Interviewer: The target is a nuclear transport factor 2 family protein from Roseateles, possibly just one domain of it, and the binder is a 92-residue minibinder.

Target: MSTERIAFFIALETCVWQALTLGDVKAYKALLAPEFLGVYPSGFASLAENLTPFEQAPGFAPSYVLSEARIMELAPDLVMLSYKAVFQRVADAQAKAMYVSSLWRRQEGGNWVNIFSQDSLANAGTNEK

Starting design: SDDDEARERIRELLDRLIEEAEEDEEEAEDEDFTWADVEERMLAVVEEESDSEEPVDFVRYRLEIVGKSAPTVAEQVYRFGNILRDLRRYFE

Backbone model:
Amino acid sequence: MSTERIAFFIALETCVWQALTLGDVKAYKALLAPEFLGVYPSGFASLAENLTPFEQAPGFAPSYVLSEARIMELAPDLVMLSYKAVFQRVADAQAKAMYVSSLWRRQEGGNWVNIFSQDSLANAGTNEK
Amino acid sequence: SDDDEARERIRELLDRLIEEAEEDEEEAEDEDFTWADVEERMLAVVEEESDSEEPVDFVRYRLEIVGKSAPTVAEQVYRFGNILRDLRRYFE
């Protein structure tokens, strides 16, 4: 598994995180597929549903740190990136940690878009195995 | 090891790209300085520093996204630089 290949997908994911921290709706929409499905502790969300809170409360500038990235090559044009994210929203008193899986698909033309993302809350005392 | 060596190459590339971004941020106050100048300089760094297509493809793709989303050259350079710095932090 190539470190450069993992770096490529982490770079794409970092672009999504930057768009979220800046409230950059245009960049965010450019990185996600129209058929995007998000799976969160709060439930399922489409791209349009993810845009609503993003547009209503722009300017969250959370700090974030990504780590522990790995990829699963499902097809030449379909890669699942999984990683740990530690972040804190401006309004929150404490940072949160999540394990995230994001599915990236290459479009005709060569660009990659995020078609699926699932968050799992990290709980440092409970995953000892 | 090969993994350690690859991480070091990535860190070196990112350090060079960040240095270029900082220079371009200073030049972005010049009305003759354009986003095309930034793109040319960034791609030149990647092509000089990398033997593989993936870093070139990433930089080219990200430059395209930033060019579409930010309203001024100064803001474009700042956002691109922030992505590079966040990536650099990943590889510390």

How does the design sit?

Designer: All structures and binding outcomes here are computed, with none measured. Three binder helices meet a largely helical face of the target. Helix 1 lies against the target's Thr3 and Glu4. Helix 3 runs past Phe8, Ala11 and Cys15 toward Lys26 and Ala27, while helix 4 stretches from Gln18 and Leu22 to the strand bearing Tyr64 and Leu66. This design is our initial reference.

Interviewer: Take Ala6→Val/Tyr90→Ser. In helix 1, Ala6 rests against the target's Thr3. In helix 4, Tyr90 touches the target's Ile10, Leu66, Ser67 and Ala69, and hydrogen-bonds to the Ala69 backbone.

Designer: Predicted affinity falls, and the candidate cannot be placed reliably. Serine is probably too small to replace the ring, and valine may crowd Thr3, but their effects cannot be separated.

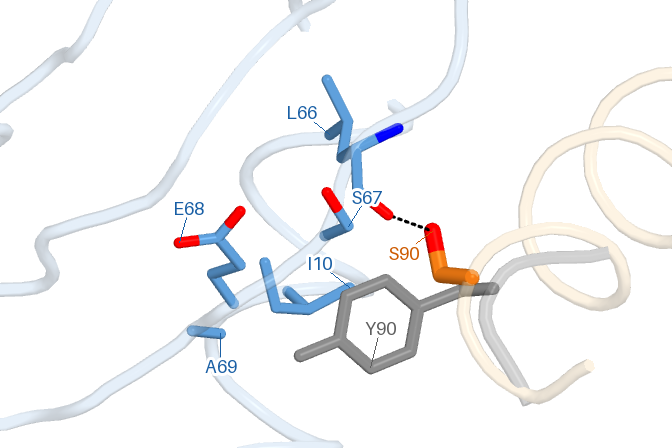
Tyr90→Ser near the target's Ile10, Leu66 and Ala69, with the old side chain gray, the new one orange and target residues blue. Throughout, dashed lines are the polar contacts of just the one model drawn; the text follows the consensus of the predictions, so the two can differ.

Interviewer: What about Leu87→Phe? That helix 4 leucine sits against the target's Ile10 and Ala11.

Designer: It is predicted to be harmless, with no real gain, so leucine stays. Phenylalanine keeps both contacts and also reaches the target's Ala7. This nonpolar patch apparently accepts either side chain.

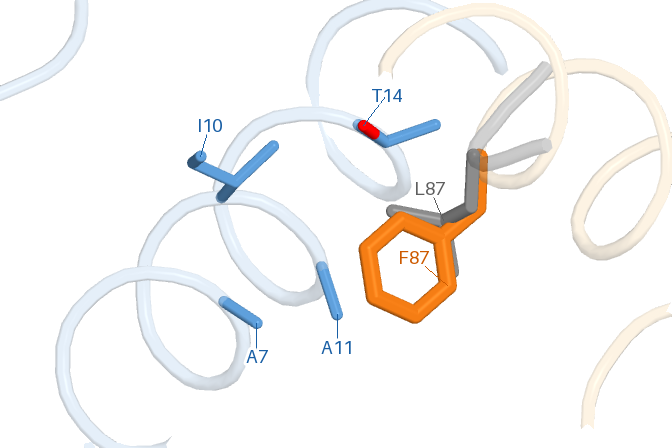
Leu87→Phe beside the target's Ala7, Ile10, Ala11 and Thr14.

Interviewer: And Arg89→Tyr/Tyr90→Leu? Arg89 hydrogen-bonds to the backbone of the target's Tyr64, next to where Tyr90 lies along the strand.

Designer: The predicted effect is strongly negative, and no dependable binding arrangement emerges. The pair may remove two neighboring links to the target's backbone, though neither substitution can be blamed individually.

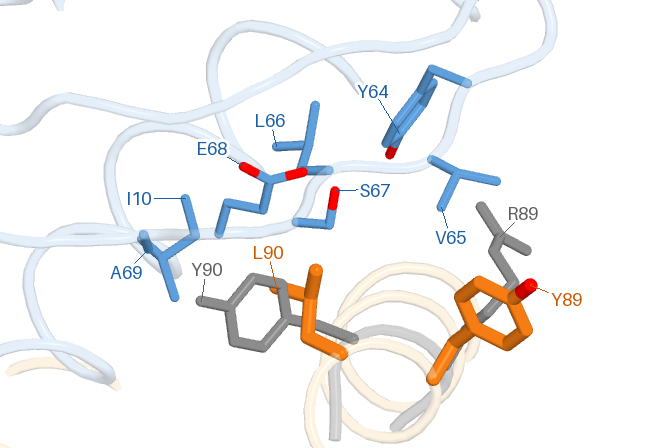
Arg89→Tyr/Tyr90→Leu with the target's Ile10 and the stretch from Tyr64 to Ala69.

Interviewer: In helix 1, Arg7 only grazes the target's Thr3. What does Arg7→Lys do?

Designer: Predicted binding is essentially unchanged, and arginine is retained. Lysine is just as peripheral, so exchanging one long, positive side chain for another probably matters little here.

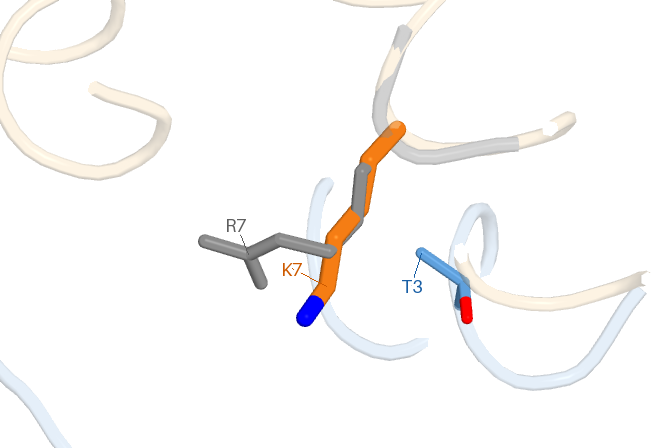
Arg7→Lys near the target's Thr3.

Interviewer: How does Tyr90→Phe fare? The tyrosine covers the target's Ile10 and Leu66 and bonds to the Ala69 backbone.

Designer: It is predicted to weaken binding, and the binder's position becomes uncertain. Phenylalanine keeps the ring and lacks only the hydroxyl, which suggests that tyrosine's hydrogen bond matters alongside its nonpolar surface.

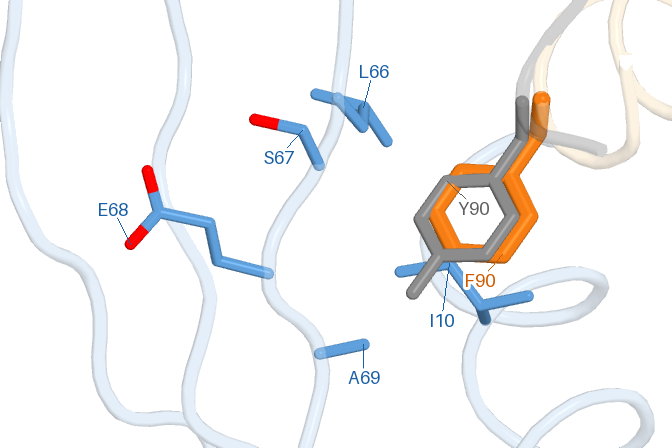
Tyr90→Phe among the target's Ile10, Leu66, Ser67, Glu68 and Ala69.

Interviewer: The binder has its own Ile10, in helix 1, nestled against the target's Thr3 and Glu4. What happens with Ile10→Arg?

Designer: Predicted affinity falls sharply, with no trustworthy placement to inspect. Arginine could in principle pair with Glu4, but a compact hydrophobic side chain probably fits between these helices better than a long, charged one.

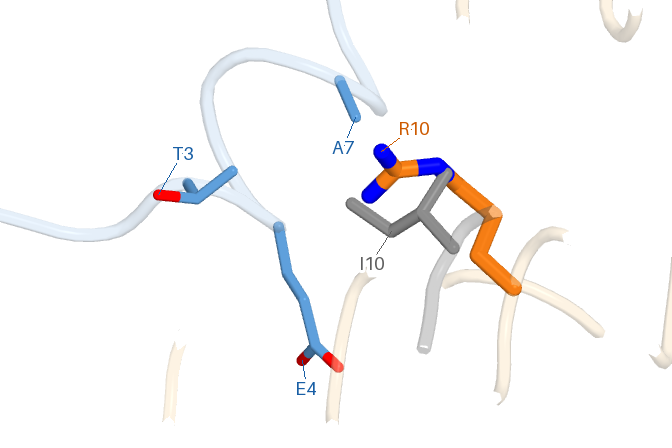
The binder's Ile10→Arg facing the target's Thr3, Glu4 and Ala7.

Interviewer: In helix 3, consider Phe58→Met/Tyr61→Phe. Phe58 covers the target's Phe8, Ala11 and Cys15. Tyr61 meets Leu12, Leu31 and Asn111 and hydrogen-bonds to the Trp112 backbone.

Designer: The pair is predicted to be harmful, and how the candidate would dock is unclear. It gives up a rigid ring at one position and a hydroxyl at the other. Either loss could be responsible.

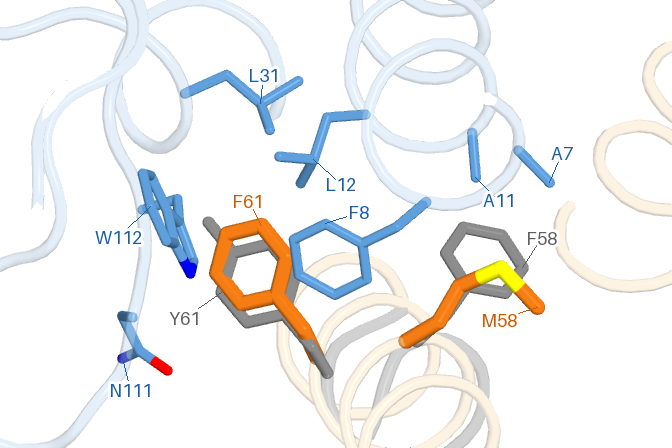
Phe58→Met/Tyr61→Phe near the target's Phe8, Ala11, Leu12, Leu31 and Trp112.

Interviewer: What of Tyr90→Asn, replacing the residue that spans the target's Ile10 to Ala69?

Designer: Predicted binding is reduced, again without a settled geometry. Asparagine can donate a hydrogen bond, but it is probably too short to reach the Ala69 backbone and too polar to cover Ile10 and Leu66.

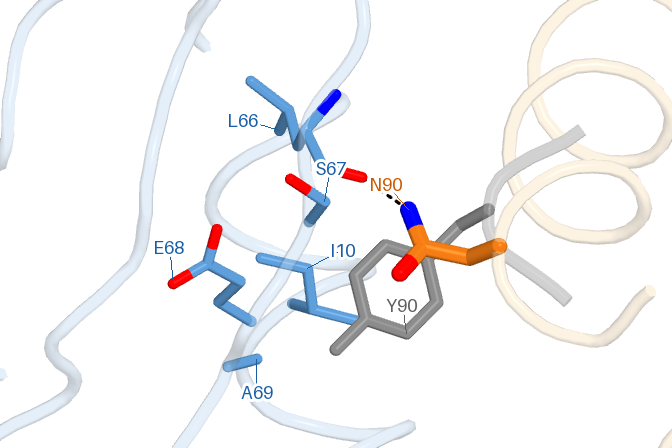
Tyr90→Asn beside the target's Ile10, Leu66, Ser67 and Ala69.

Interviewer: Then Tyr90→Lys, at that same meeting of the target's helix and strand?

Designer: This is predicted to weaken binding greatly, and the complex is poorly defined. Lysine has length, but would bring a charge to a partly hydrophobic site. Taken together, the variants suggest a need for both a ring and a hydroxyl.

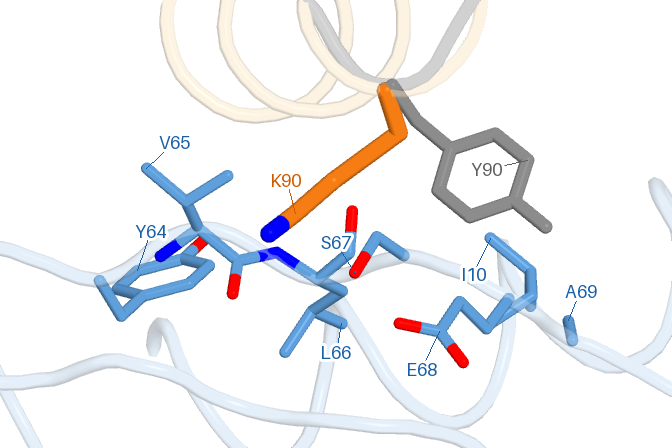
Tyr90→Lys, superimposed on the earlier design's pose, with the target's Ile10 and Tyr64 through Ala69.

Interviewer: How about Arg62→Gln/Ala70→Glu? Arg62, in helix 3, touches the target's Cys15 and hydrogen-bonds to Gln18. Ala70 is in a loop and has no consistent target contact.

Designer: Predicted affinity rises substantially, and this candidate becomes the reference. Gln62 keeps the Cys15 contact without the bond to Gln18, which now bonds to the backbone of the binder's Asn82. The binder's Arg79 also settles against the target's Asp24, and Phe91 against the target's Ile10.

Perhaps the smaller, neutral residue lets helix 4 seat better. Yet Glu70 lies near the like-charged Asp24, which would ordinarily repel it. The contacts do not fully explain the gain, and neither substitution can take sole credit.

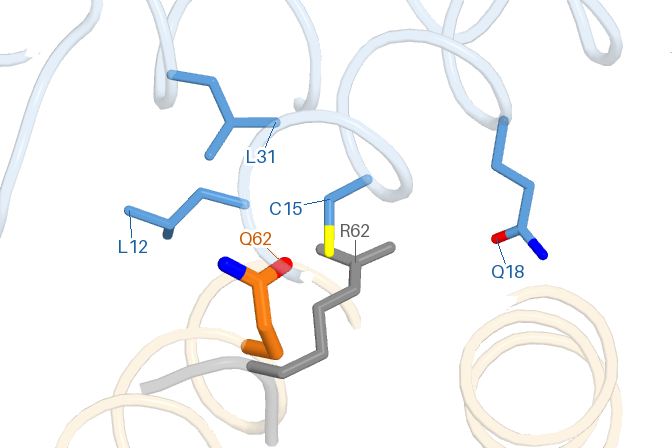
Arg62→Gln with the target's Leu12, Cys15, Gln18 and Leu31.

Interviewer: In this reference, Phe58 lies over the target's Phe8, Ala11, Leu12 and Cys15. What does Phe58→Thr bring?

Designer: The predicted effect is negative. Threonine reaches only Phe8. Elsewhere, the binder's Ser69 loses its hydrogen bond to the target's Asp24, and Phe91 leaves the target's Ile10. A broad hydrophobic side chain seems necessary to cover this patch and steady the binder.

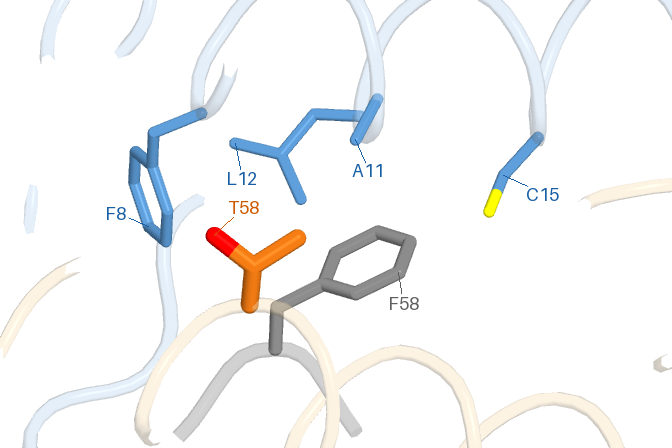
Phe58→Thr against the target's Phe8, Ala11, Leu12 and Cys15.

Interviewer: And Gln62→Leu, where glutamine leans on the target's Cys15?

Designer: Predicted binding is much reduced. Leucine hardly reaches Cys15. The binder's Tyr61 regains the target's Leu12 and its bond to the Trp112 backbone, but Glu54 loses contact with the target's Phe8 and Arg5, including the salt bridge. Helix 3 may shift around the branched side chain. With arginine also seen here, the site appears to suit something slender, polar and uncharged.

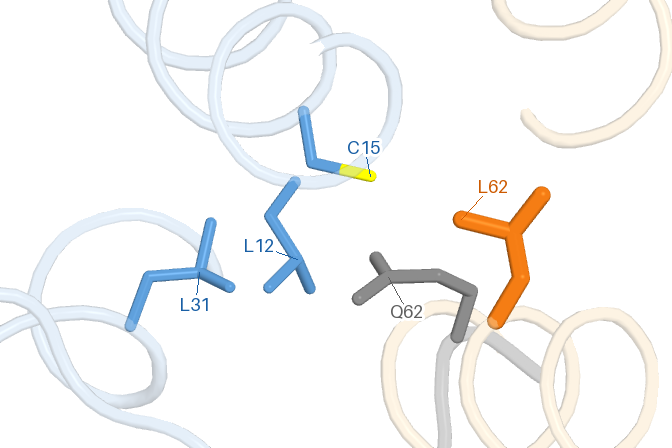
Gln62→Leu near the target's Leu12, Cys15 and Leu31.

Interviewer: Toward the end of helix 3, Lys68 now just brushes the target's Lys26. What is the outcome of Lys68→Phe?

Designer: It is predicted to be helpful, and the reference now carries it along with Gln62 and Glu70. The ring lies against Lys26, and the binder's Leu87 picks up the target's Thr14. Lysine's hydrocarbon stem can make a good partner for a ring, and removing a nearby positive charge may also ease repulsion.

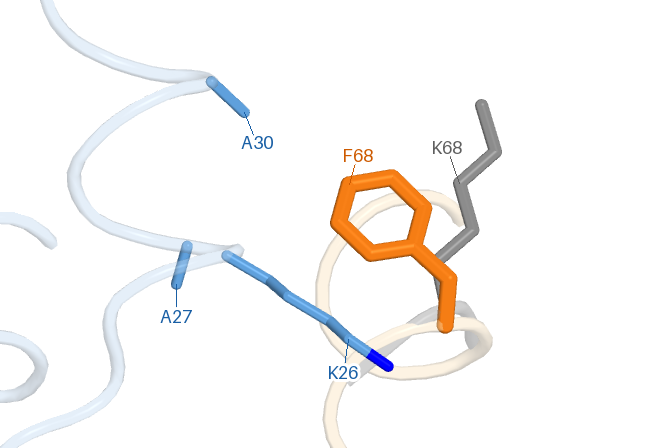
Lys68→Phe beside the target's Lys26, Ala27 and Ala30.

Interviewer: Asp86, in helix 4, hydrogen-bonds to the target's Gln18 and Tyr64 and also rests against that tyrosine. How does Asp86→Thr compare?

Designer: Predicted affinity drops steeply. Threonine touches the target's Thr14 and Tyr64 but makes neither hydrogen bond. Gln18 also switches from the backbone of the binder's Asn82 to that of Arg79. The carboxylate probably serves two polar partners in a way a single hydroxyl cannot.

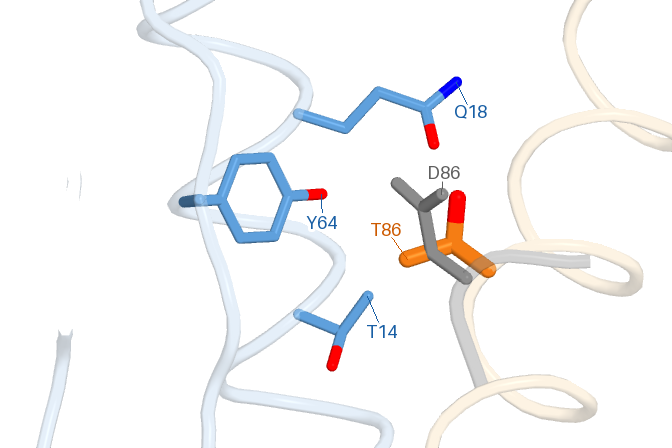
Asp86→Thr with the target's Thr14, Gln18 and Tyr64.

Interviewer: What about Ala6→Glu, where the helix 1 alanine sits against the target's Thr3?

Designer: It is predicted to be very harmful. Glutamate hydrogen-bonds to both the side chain and backbone of Thr3, but also presses against the target's Glu4. Repulsion and the cost of shedding water probably outweigh those bonds, so more contacts need not mean a better design.

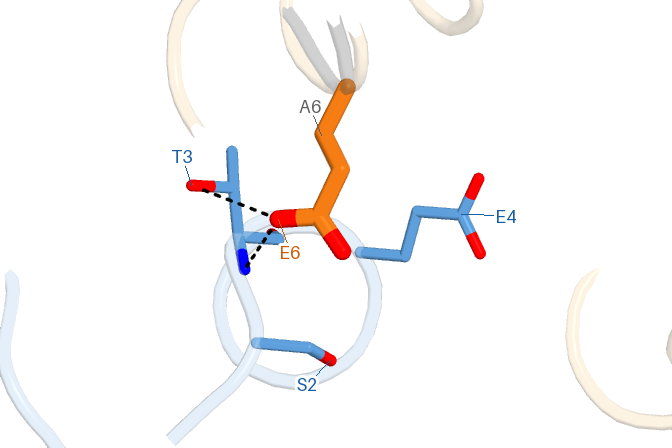
Ala6→Glu next to the target's Ser2, Thr3 and Glu4.

Interviewer: Consider Tyr61→Phe/Ile65→Trp in helix 3. Tyr61 currently touches the target's Asn111 and hydrogen-bonds to the Ala30 backbone, while Ile65 fits against Ala27, Ala30 and Leu31.

Designer: The predicted effect is large and negative. Phe61 meets the target's Leu12 and Leu31 without a hydrogen bond, and Trp65 meets Cys15, Ala27 and Leu31. Meanwhile, the binder's Phe58 loses Leu12 and Cys15, and Glu54 loses Phe8. Tryptophan may wedge the helix away, or the missing hydroxyl may loosen it. Both candidates containing Phe61 fare worse, but neither isolates it.

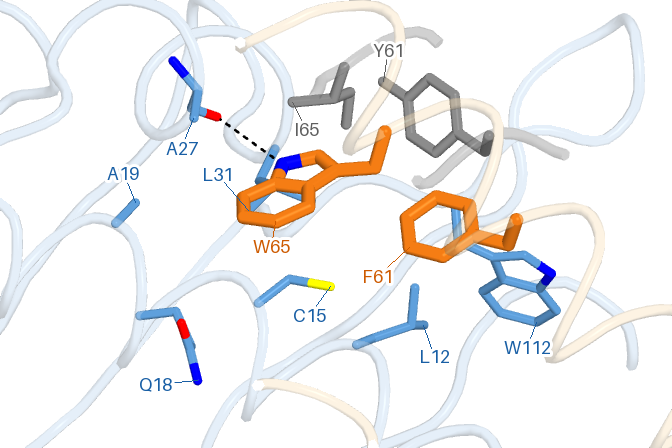
Tyr61→Phe/Ile65→Trp near the target's Leu12, Cys15, Ala27, Leu31 and Trp112.

Interviewer: Which design comes out best overall?

Designer: The one carrying Arg62→Gln/Lys68→Phe/Ala70→Glu. Its predicted binding is much improved over the start, and its interface is modelled with confidence.

Final design: SDDDEARERIRELLDRLIEEAEEDEEEAEDEDFTWADVEERMLAVVEEESDSEEPVDFVRYQLEIVGFSEPTVAEQVYRFGNILRDLRRYFE

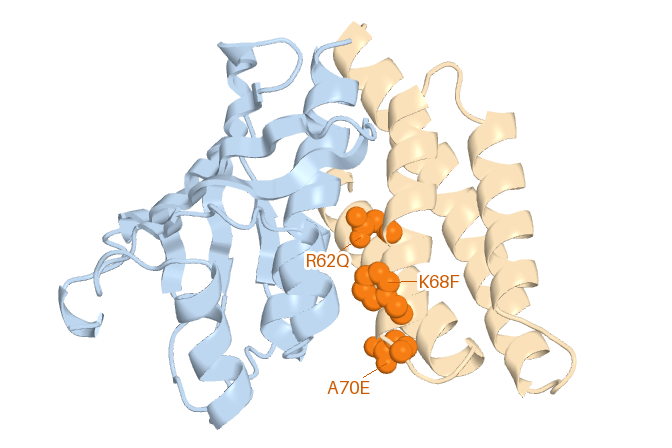
The whole final complex, with the target pale blue, the binder pale orange and side chains that differ from the start as orange spheres.

Interviewer: So what does this target want from a binder?

Designer: The predictions favor hydrophobic coverage of the target's first helix: a broad side chain such as phenylalanine at binder position 58, isoleucine at 10, and leucine or phenylalanine at 87. Around that, they favor precise polar partners, especially Tyr90 reaching the target's Ala69 backbone and Asp86 linking Gln18 and Tyr64. Phenylalanine at 68 suits the target's Lys26. Glutamine is favored at 62, though its advantage over arginine is seen only alongside Glu70.

Tyr61, Ile65 and Arg89 seem worth keeping, with the caveat that they change only in pairs, and the salt bridges from Glu54 to the target's Arg5 and Arg79 to its Asp24 belong to the best model. The predictions argue against an acid at binder position 6, arginine at 10, leucine at 62, threonine at 58 or 86, and any replacement at 90 that sacrifices the ring or its hydroxyl.